Refining a nanobody against a TIGR04255 family protein

The target is a TIGR04255 family protein from the Terrabacteria group of bacteria, and the sequence used here may represent one domain of it. Its binding site combines a helical face, neighbouring strands and a connecting loop. The binder is a nanobody of 119 residues, numbered sequentially rather than by an antibody convention. All structures and outcomes below are computed predictions that have not been checked by experiment.

Target sequence: MGRTYTHPPIVEAVCEFRLSPETQWDLAIPGLLYETLRDRFPHRESRLLPELGIEQSQEGIRQEIRTSERILFFAEDRRMFIQVGPRLIAVNCLKPYPTWTQFKPIIAQTWQSLINTVVVKGIDRIGLRYINQINLA

Starting nanobody: QVQLVESGGGLVQAGGTLKLSCAASGSISSFNYLAWYRQAPGKQRELVASIIFDFLTSYADSVKGRFTISKDNAENTLYLRMNSLKPEDTAVYYCKASLSSGSSSLTYWGQGTQVTVSS

Predicted structure:
């Protein structure tokens, strides 16, 4: 099984936090988050990104497709970056994948920045996603 | 298919201590998000404390320094130790457990346990 070069697999490690709708989120929050994260993630960019979510609960399976504006904070090497959207923050790393020992401190820093900036009223979703490169030979 | 059952609630005087338990019917170590929420009469359910990936904790400002979240993987139980209780802590307390796998997630809620703090 493999993918063509015209459609390369996205290869990244992602840890994502989606906050509940009750969480107050306004236009200042991405800037406030940037100020706490800029030492490690100095380069900002904006993106409009599509997103597919699949959720299974006691009530069943839910699928949705949406687009959302994201502000990205890149590290100098542009391999590691933070995504910020409405009530959403994620830690991302492109190949080579970080070890858990490398990824964990960054997740912790990002989480601490979030809870110091936003009064979190709840967490709707926490995601850990890998998009694997299937043909590694 | 996992059930969560809270216990340990009750009536306590202000300044008192309670320890809530949330027993899981499956392995609690499988979940990457464990939390206590509470809901007072006429109010929205609110996050009280959470453990994420076994190393990220958070507490609502109103409970910091008084409440401690913890878990015991061998007993498959999530705990909330509540010290220095105030009448404002009166609520039904719910545990929540979530597991993410790829792009999907599973979420379970307990039925709740009543905590009443008298002045």
């Amino acid at each position: 099984m493999g993918r063509t070069y015209t459609h390369p697999p996205i290869v990244e490690a992602v840890c994502e936090f989606r906050l509940s709708p009750e969480t107050q989120w306004d236009l200042a929050i991405p800037g406030l988050l940037y100020e706490t994260l800029r030492d490690r993630f100095p380069h900002r960019e904006s993106r409009l990104l599509p997103e597919l979510g699949i959720e299974q609960s006691q009530e069943g399976i839910r699928q949705e497709i949406r687009t959302s504006e994201r502000i990205l904070f890149f590290a100098e090497d542009r391999r590691m970056f933070i995504q910020v959207g409405p009530r959403l923050i994620a830690v991302n790393c492109l190949k080579p994948y970080p070890t858990w020992t490398q990824f964990k401190p960054i997740i912790a820093q990002t989480w601490q920045s979030l809870i110091n900036t936003v009064v979190v009223k709840g967490i709707d979703r926490i995601g850990l996603r890998y998009i694997n490169q299937i043909n590694l030979a | 298919q996992v059930q969560l059952v809270e216990s340990g609630g009750g009536l306590v005087q202000a300044g008192g201590t309670l320890k809530l338990s949330c027993a899981a019917s499956g392995s609690i170590s499988s979940f990457n998000y464990l939390a206590w929420y509470r809901q007072a009469p006429g109010k929205q359910r609110e996050l009280v404390a959470s453990i994420i990936f076994d190393f990220l904790t958070s507490y609502a400002d109103s409970v910091k320094g008084r409440f401690t979240i913890s878990k015991d993987n061998a007993e498959n139980t999530l705990y909330l130790r509540m010290n220095s209780l105030k009448p404002e802590d009166t609520a039904v307390y719910y545990c929540k457990a979530s597991l993410s796998s790829g792009s999907s997630s599973l979420t379970y809620w307990g039925q709740g346990t009543q905590v009443t703090v008298s002045s």

On the target, the helical face includes Trp100, Lys104, Ile107, Ala108, Trp111 and Ile115. The strands supply Cys15, Phe17, Asp124 to Ile126 and Leu128, and the loop runs from Val120 to Ile123. Each variant is compared with the reference, the best design so far, which is initially the starting nanobody.

The first variant combines Tyr33Leu in CDR1, Leu56Thr and Ser58Ala in CDR2, and Ser103Thr in CDR3, and it ranks far worse. In the reference, Tyr33 rests on target Ile123 and Ile126, Leu56 on Phe17, Ala108 and Trp111, and Ser58 on Trp111 and Ile115, while Ser103 has no stable partner. Three contacting side chains shrink at once, and the variant cannot be placed reliably on the target. No single edit can be blamed.

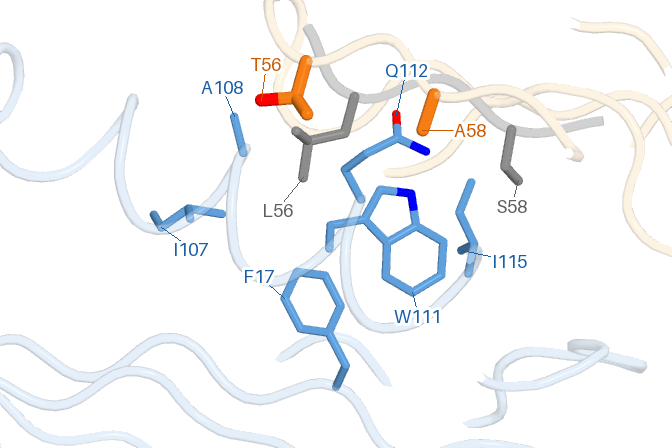
Leu56Thr and Ser58Ala near target Phe17, Ala108, Trp111 and Ile115, with old side chains gray, new ones orange and target residues blue. Only one of the repeated predictions is pictured each time, with dashes for its possible hydrogen bonds; some don't hold up in repeat predictions, and the text doesn't count them.

Phe55Gly, in CDR2, gives a predicted loss. The phenyl ring lies against target Trp100, Lys104, Ile107 and Ala108, whereas glycine keeps no lasting contact. Binder Leu56 also loses target Phe17 and Trp111, suggesting that the ring both covers the helix and steadies its neighbour.

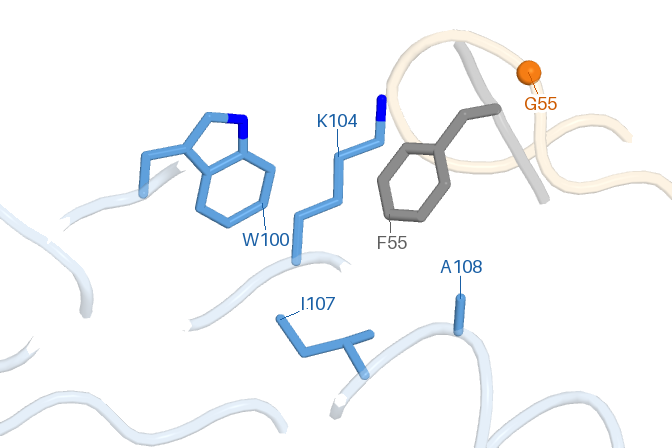
Phe55Gly beside target Trp100, Lys104, Ile107 and Ala108.

Ser104Gly, in CDR3, leaves the ranking about the same. Neither residue engages the target consistently, so removing the side chain costs no contact. Serine stays.

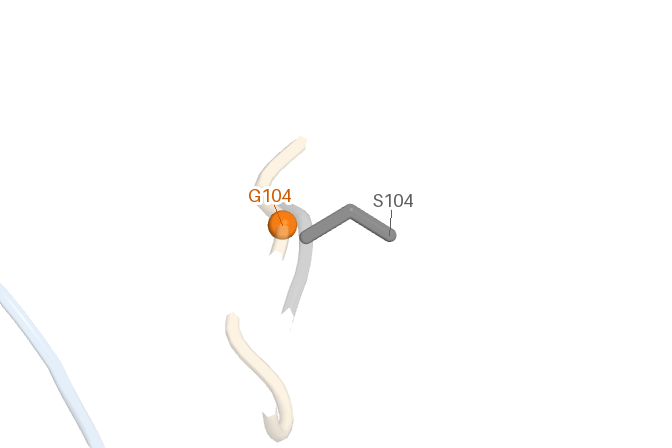
Ser104Gly, with the old binder laid onto the new pose and no target residue close enough to draw.

Phe55Tyr ranks better. The ring still meets target Trp100 and Lys104, and the tyrosine adds a hydrogen bond to the backbone of Lys104. That bond may outweigh the contacts lost with Ile107 and Ala108, and the one between binder Leu56 and target Phe17. This variant becomes the reference.

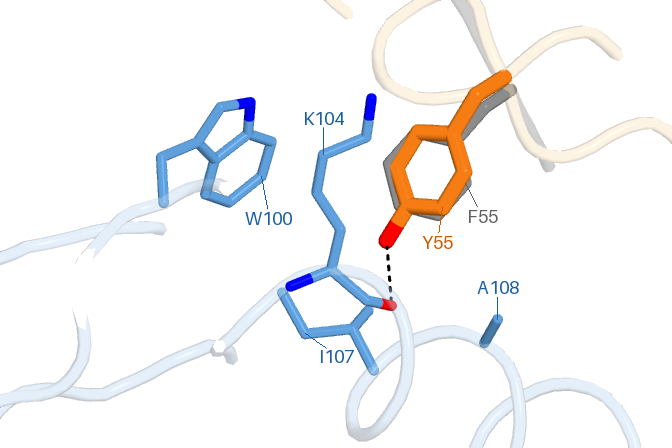
Phe55Tyr beside target Trp100, Lys104, Ile107 and Ala108.

Leu56Val brings a large predicted loss. Valine touches target Ala108 and Trp111, as leucine does, but the nanobody shifts, and its Tyr55 loses both Trp100 and the hydrogen bond to Lys104. New backbone hydrogen bonds from binder Ser103 to target Ile54, and from binder Ser105 to target Ile54 and Gln56, do not compensate. Valine is shorter and branches nearer the backbone, so it probably cannot fill leucine's space in the original pose.

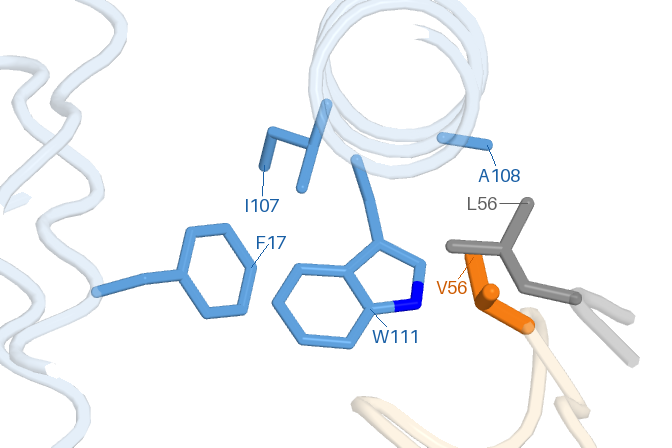
Leu56Val among target Phe17, Ile107, Ala108 and Trp111.

Ile52Val, Tyr55Phe and Ser58Asn in CDR2, together with Thr107Ser in CDR3, yield a predicted gain. Val52 keeps target Trp111 and Ile126 but gives up Phe17. Phe55 trades the hydrogen bond for renewed contact with Ile107 and Ala108, and position 58 moves from Trp111 to Ile115. Binder position 107 remains without a steady partner.

Elsewhere, binder Asn32 gains target Ile126, and Phe53 gains Phe17. In the framework, Tyr37 loses its contact with target Gly122 and its hydrogen bond to Ile123, while Leu47 now leans on Lys121 instead of bonding to its backbone. The gain belongs to the combination and does not show that phenylalanine beats tyrosine at 55. All four edits pass into the reference.

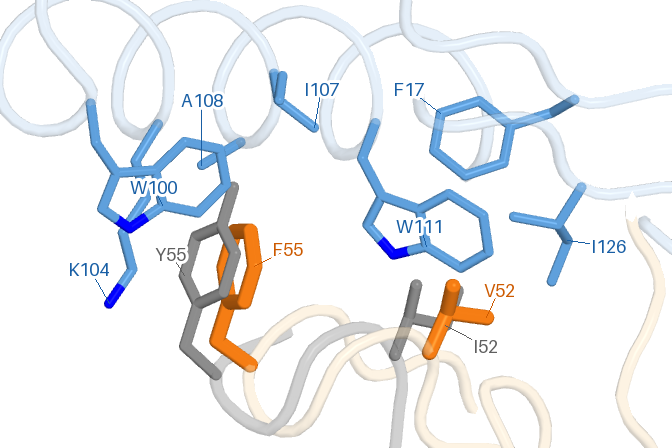
Tyr55Phe and Ile52Val near target Phe17, Trp100, Lys104, Trp111 and Ile126.

With Ser104Glu, the ranking is essentially unchanged. Glutamate, like serine and glycine, finds no regular partner on the target, so this CDR3 position appears indifferent to the size and charge tried. The reference is kept.

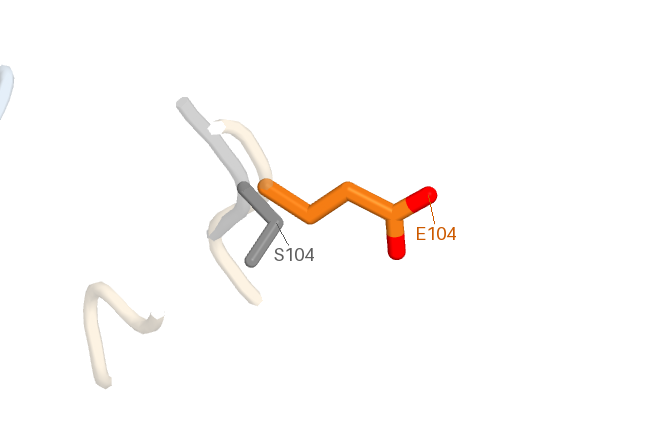
Ser104Glu, with no target residue close enough to draw.

Gly102Glu, also in CDR3, ranks worse. The glycine backbone hydrogen-bonds to target Arg125, and glutamate replaces that bond with a salt bridge to Arg129. An exposed charge pair often contributes little because water competes for both partners. Glycine may also allow a backbone shape that suits the approach to Arg125.

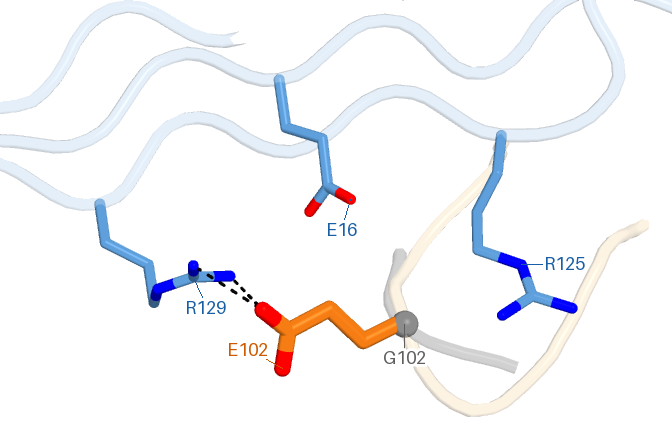
Gly102Glu near target Glu16, Arg125 and Arg129, with the old binder laid onto the new pose.

Leu56Val, now made in the current reference, ranks far worse. Leucine here touches target Phe17, Ile107, Ala108 and Trp111, but with valine no dependable pose emerges. A large loss in two backgrounds suggests that hydrophobicity alone is insufficient and that reach and shape matter.

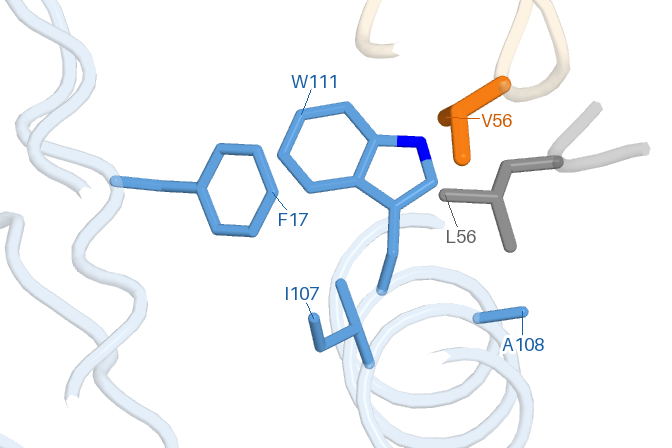
Leu56Val beside target Phe17, Ile107, Ala108 and Trp111.

Restoring serine with Asn58Ser produces a predicted loss. Asparagine sits against target Ile115, whereas the shorter serine only grazes Ile115 and Trp111. A new contact between binder Leu47 and target Val120 does not make up the difference. This reversal isolates one of the four combined edits and supports Asn58 in this background, probably for its extra reach.

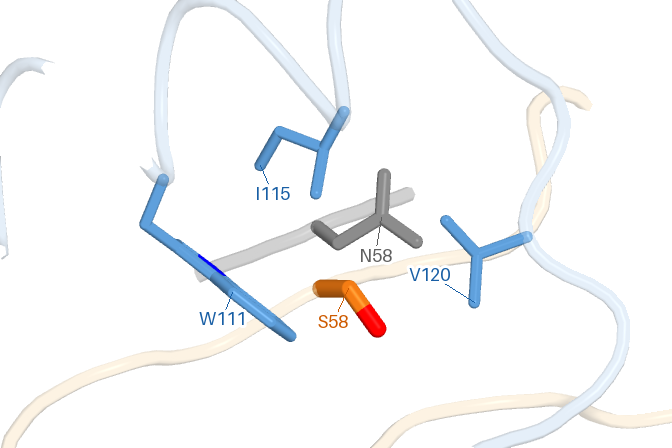
Asn58Ser near target Trp111, Ile115 and Val120.

Tyr33Trp ranks about level with the reference. The larger ring keeps target Ile123 and Ile126 and adds Gly122. Binder Tyr37 gains a hydrogen bond to the backbone of target Lys121 and Leu47 reaches Val120, but Phe53 loses Phe17. These changes may offset one another. Either aromatic residue seems to fit, and tyrosine is retained.

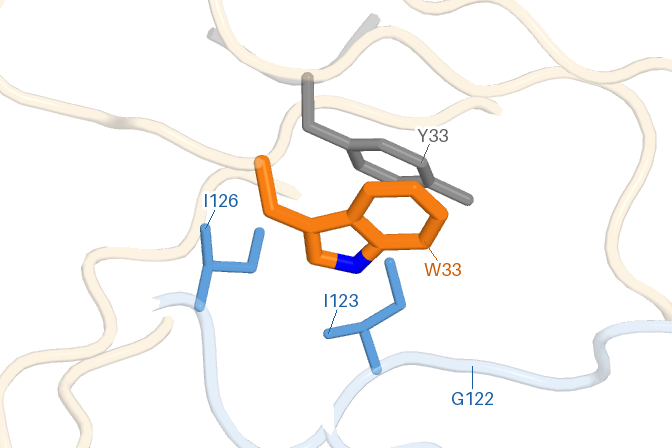
Tyr33Trp beside target Gly122, Ile123 and Ile126.

Changing CDR3 with Ser100Arg, Ser101Ala, Gly102Pro and Ser103Ala causes a large predicted loss. Ser100 hydrogen-bonds to the backbone of target Ile126, which arginine merely brushes. Pro102 lies against Asp124 and Arg125 but lacks glycine's hydrogen bond to Arg125. The alanines lose the faint contacts of Ser101 with Ile126 and Ser103 with Arg125. Losing both hydrogen bonds to the strand is a plausible cause, although the edits cannot be separated.

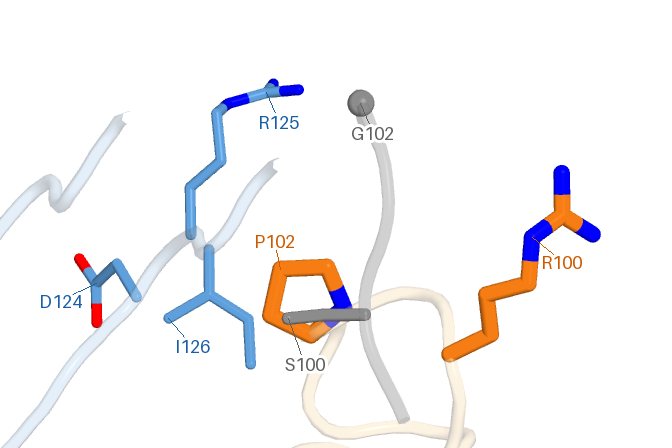
Gly102Pro and Ser100Arg near target Asp124, Arg125 and Ile126, with the old binder laid onto the new pose.

Asn32Ala, in CDR1, ranks worse. Both residues touch target Ile126, so the direct contact does not explain the result. However, binder Ser100 loses its hydrogen bond to the Ile126 backbone, suggesting that asparagine helps hold CDR3 in position.

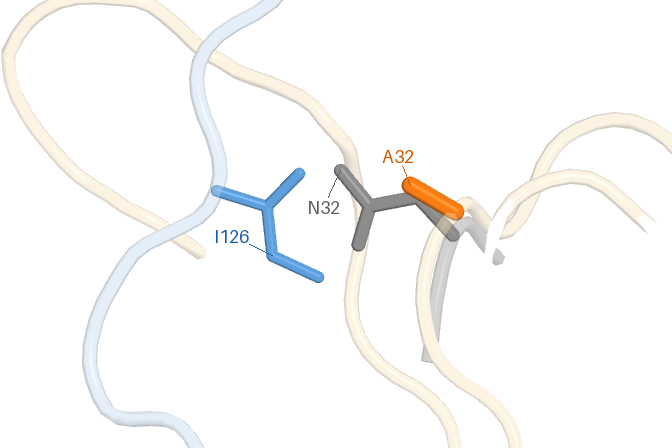
Asn32Ala beside target Ile126.

For Leu56Lys, the predicted loss is large. Lysine holds none of leucine's contacts with target Phe17, Ile107, Ala108 and Trp111, probably because burying a charge there is costly. As the nanobody shifts, its Phe55 loses target Trp100, Asn58 loses Ile115, and Thr57 loses a backbone hydrogen bond to Trp111. Framework residues Tyr37 and Leu47 recover their earlier contacts with the target loop, but these do not rescue the variant.

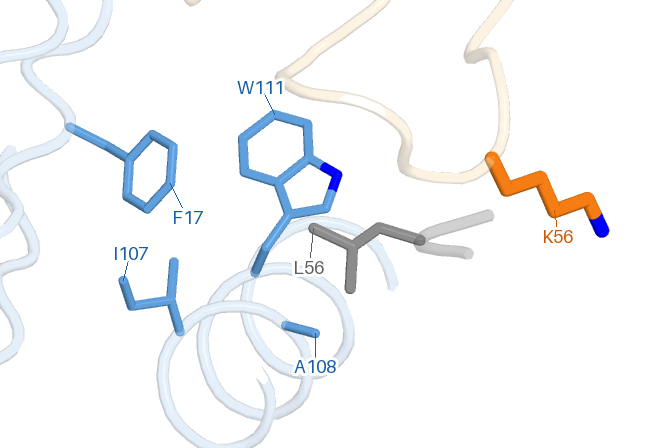
Leu56Lys near target Phe17, Ile107, Ala108 and Trp111.

Phe53Leu, in CDR2, gives a predicted gain. Leucine keeps target Phe17 and Ile126 while giving up Leu128. Binder Val52 now reaches Phe17, and Leu56 loses Ile107. The smaller hydrophobic side chain may let CDR2 settle more comfortably around Phe17, although the contacts alone do not establish this. The edit is carried into the reference.

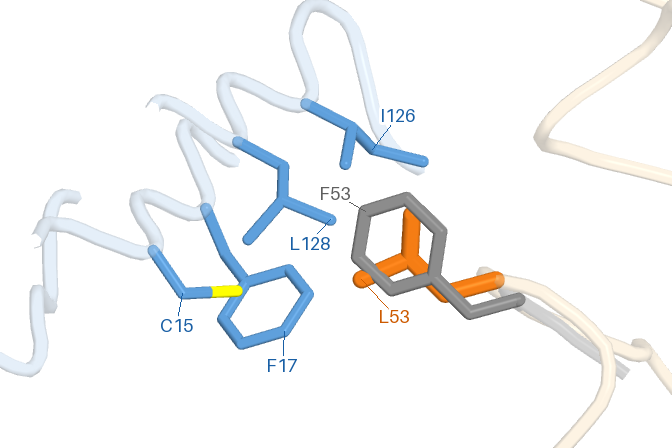
Phe53Leu among target Cys15, Phe17, Ile126 and Leu128.

Leu56Asp ranks far worse. Leucine nestles against target Phe17, Ala108 and Trp111, whereas the aspartate variant has no reliable placement. Aspartate is both short and charged, so it probably combines the poor fit of valine with the burial cost of lysine.

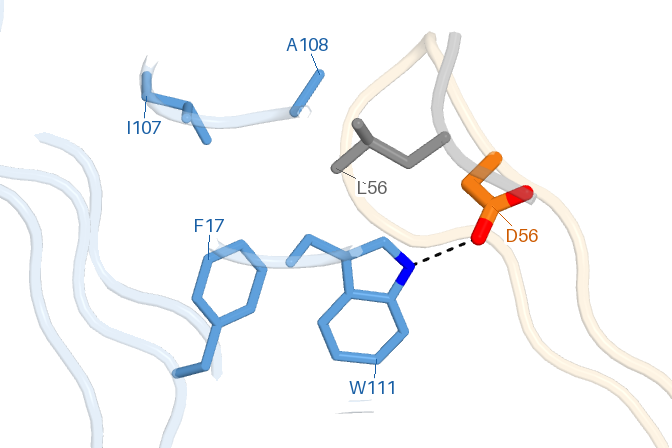
Leu56Asp near target Phe17, Ile107, Ala108 and Trp111.

The best design overall is the Phe53Leu variant, which differs from the start by Ile52Val, Phe53Leu, Ser58Asn and Thr107Ser. It ranks far better than the starting nanobody, and its interface is predicted with confidence.

Final nanobody: QVQLVESGGGLVQAGGTLKLSCAASGSISSFNYLAWYRQAPGKQRELVASIVLDFLTNYADSVKGRFTISKDNAENTLYLRMNSLKPEDTAVYYCKASLSSGSSSLSYWGQGTQVTVSS

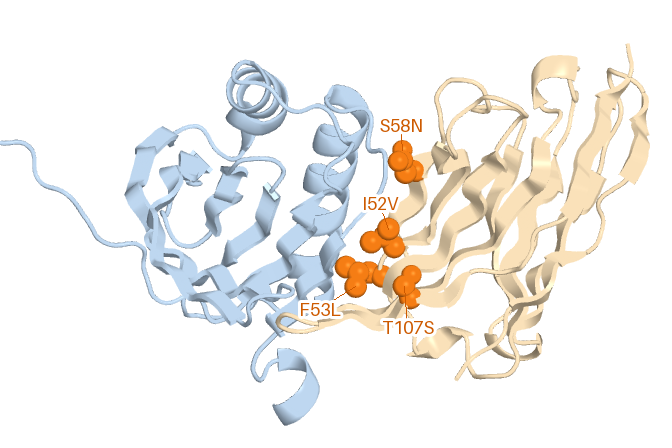
The whole final complex, with the target pale blue, the binder pale orange and side chains that differ from the start shown as orange spheres.

For this target, the predictions favor a hydrophobic CDR2 fitted between the helical face and the strands. Binder position 56 is the most sensitive of those examined and calls for leucine against target Phe17, Ala108 and Trp111. Position 55 needs an aromatic ring, phenylalanine or tyrosine, against Trp100 and Lys104. Leucine is preferred to phenylalanine at 53, beside Phe17 and Ile126, and asparagine to serine at 58, beside Ile115. Val52 fits this arrangement, although neither it nor Ser107 was assessed alone.

Around the target's Ile123 to Ile126 segment, the predictions favor binder Asn32, an aromatic residue at 33, and the hydrogen bonds made by Ser100 and Gly102. Binder position 104 tolerates both substitutions tried but gains from neither. The changes to avoid are shortening or charging residue 56, removing the ring at 55, trimming Asn32 or Asn58, and giving up CDR3's hydrogen bonds to the strand, even in exchange for a salt bridge.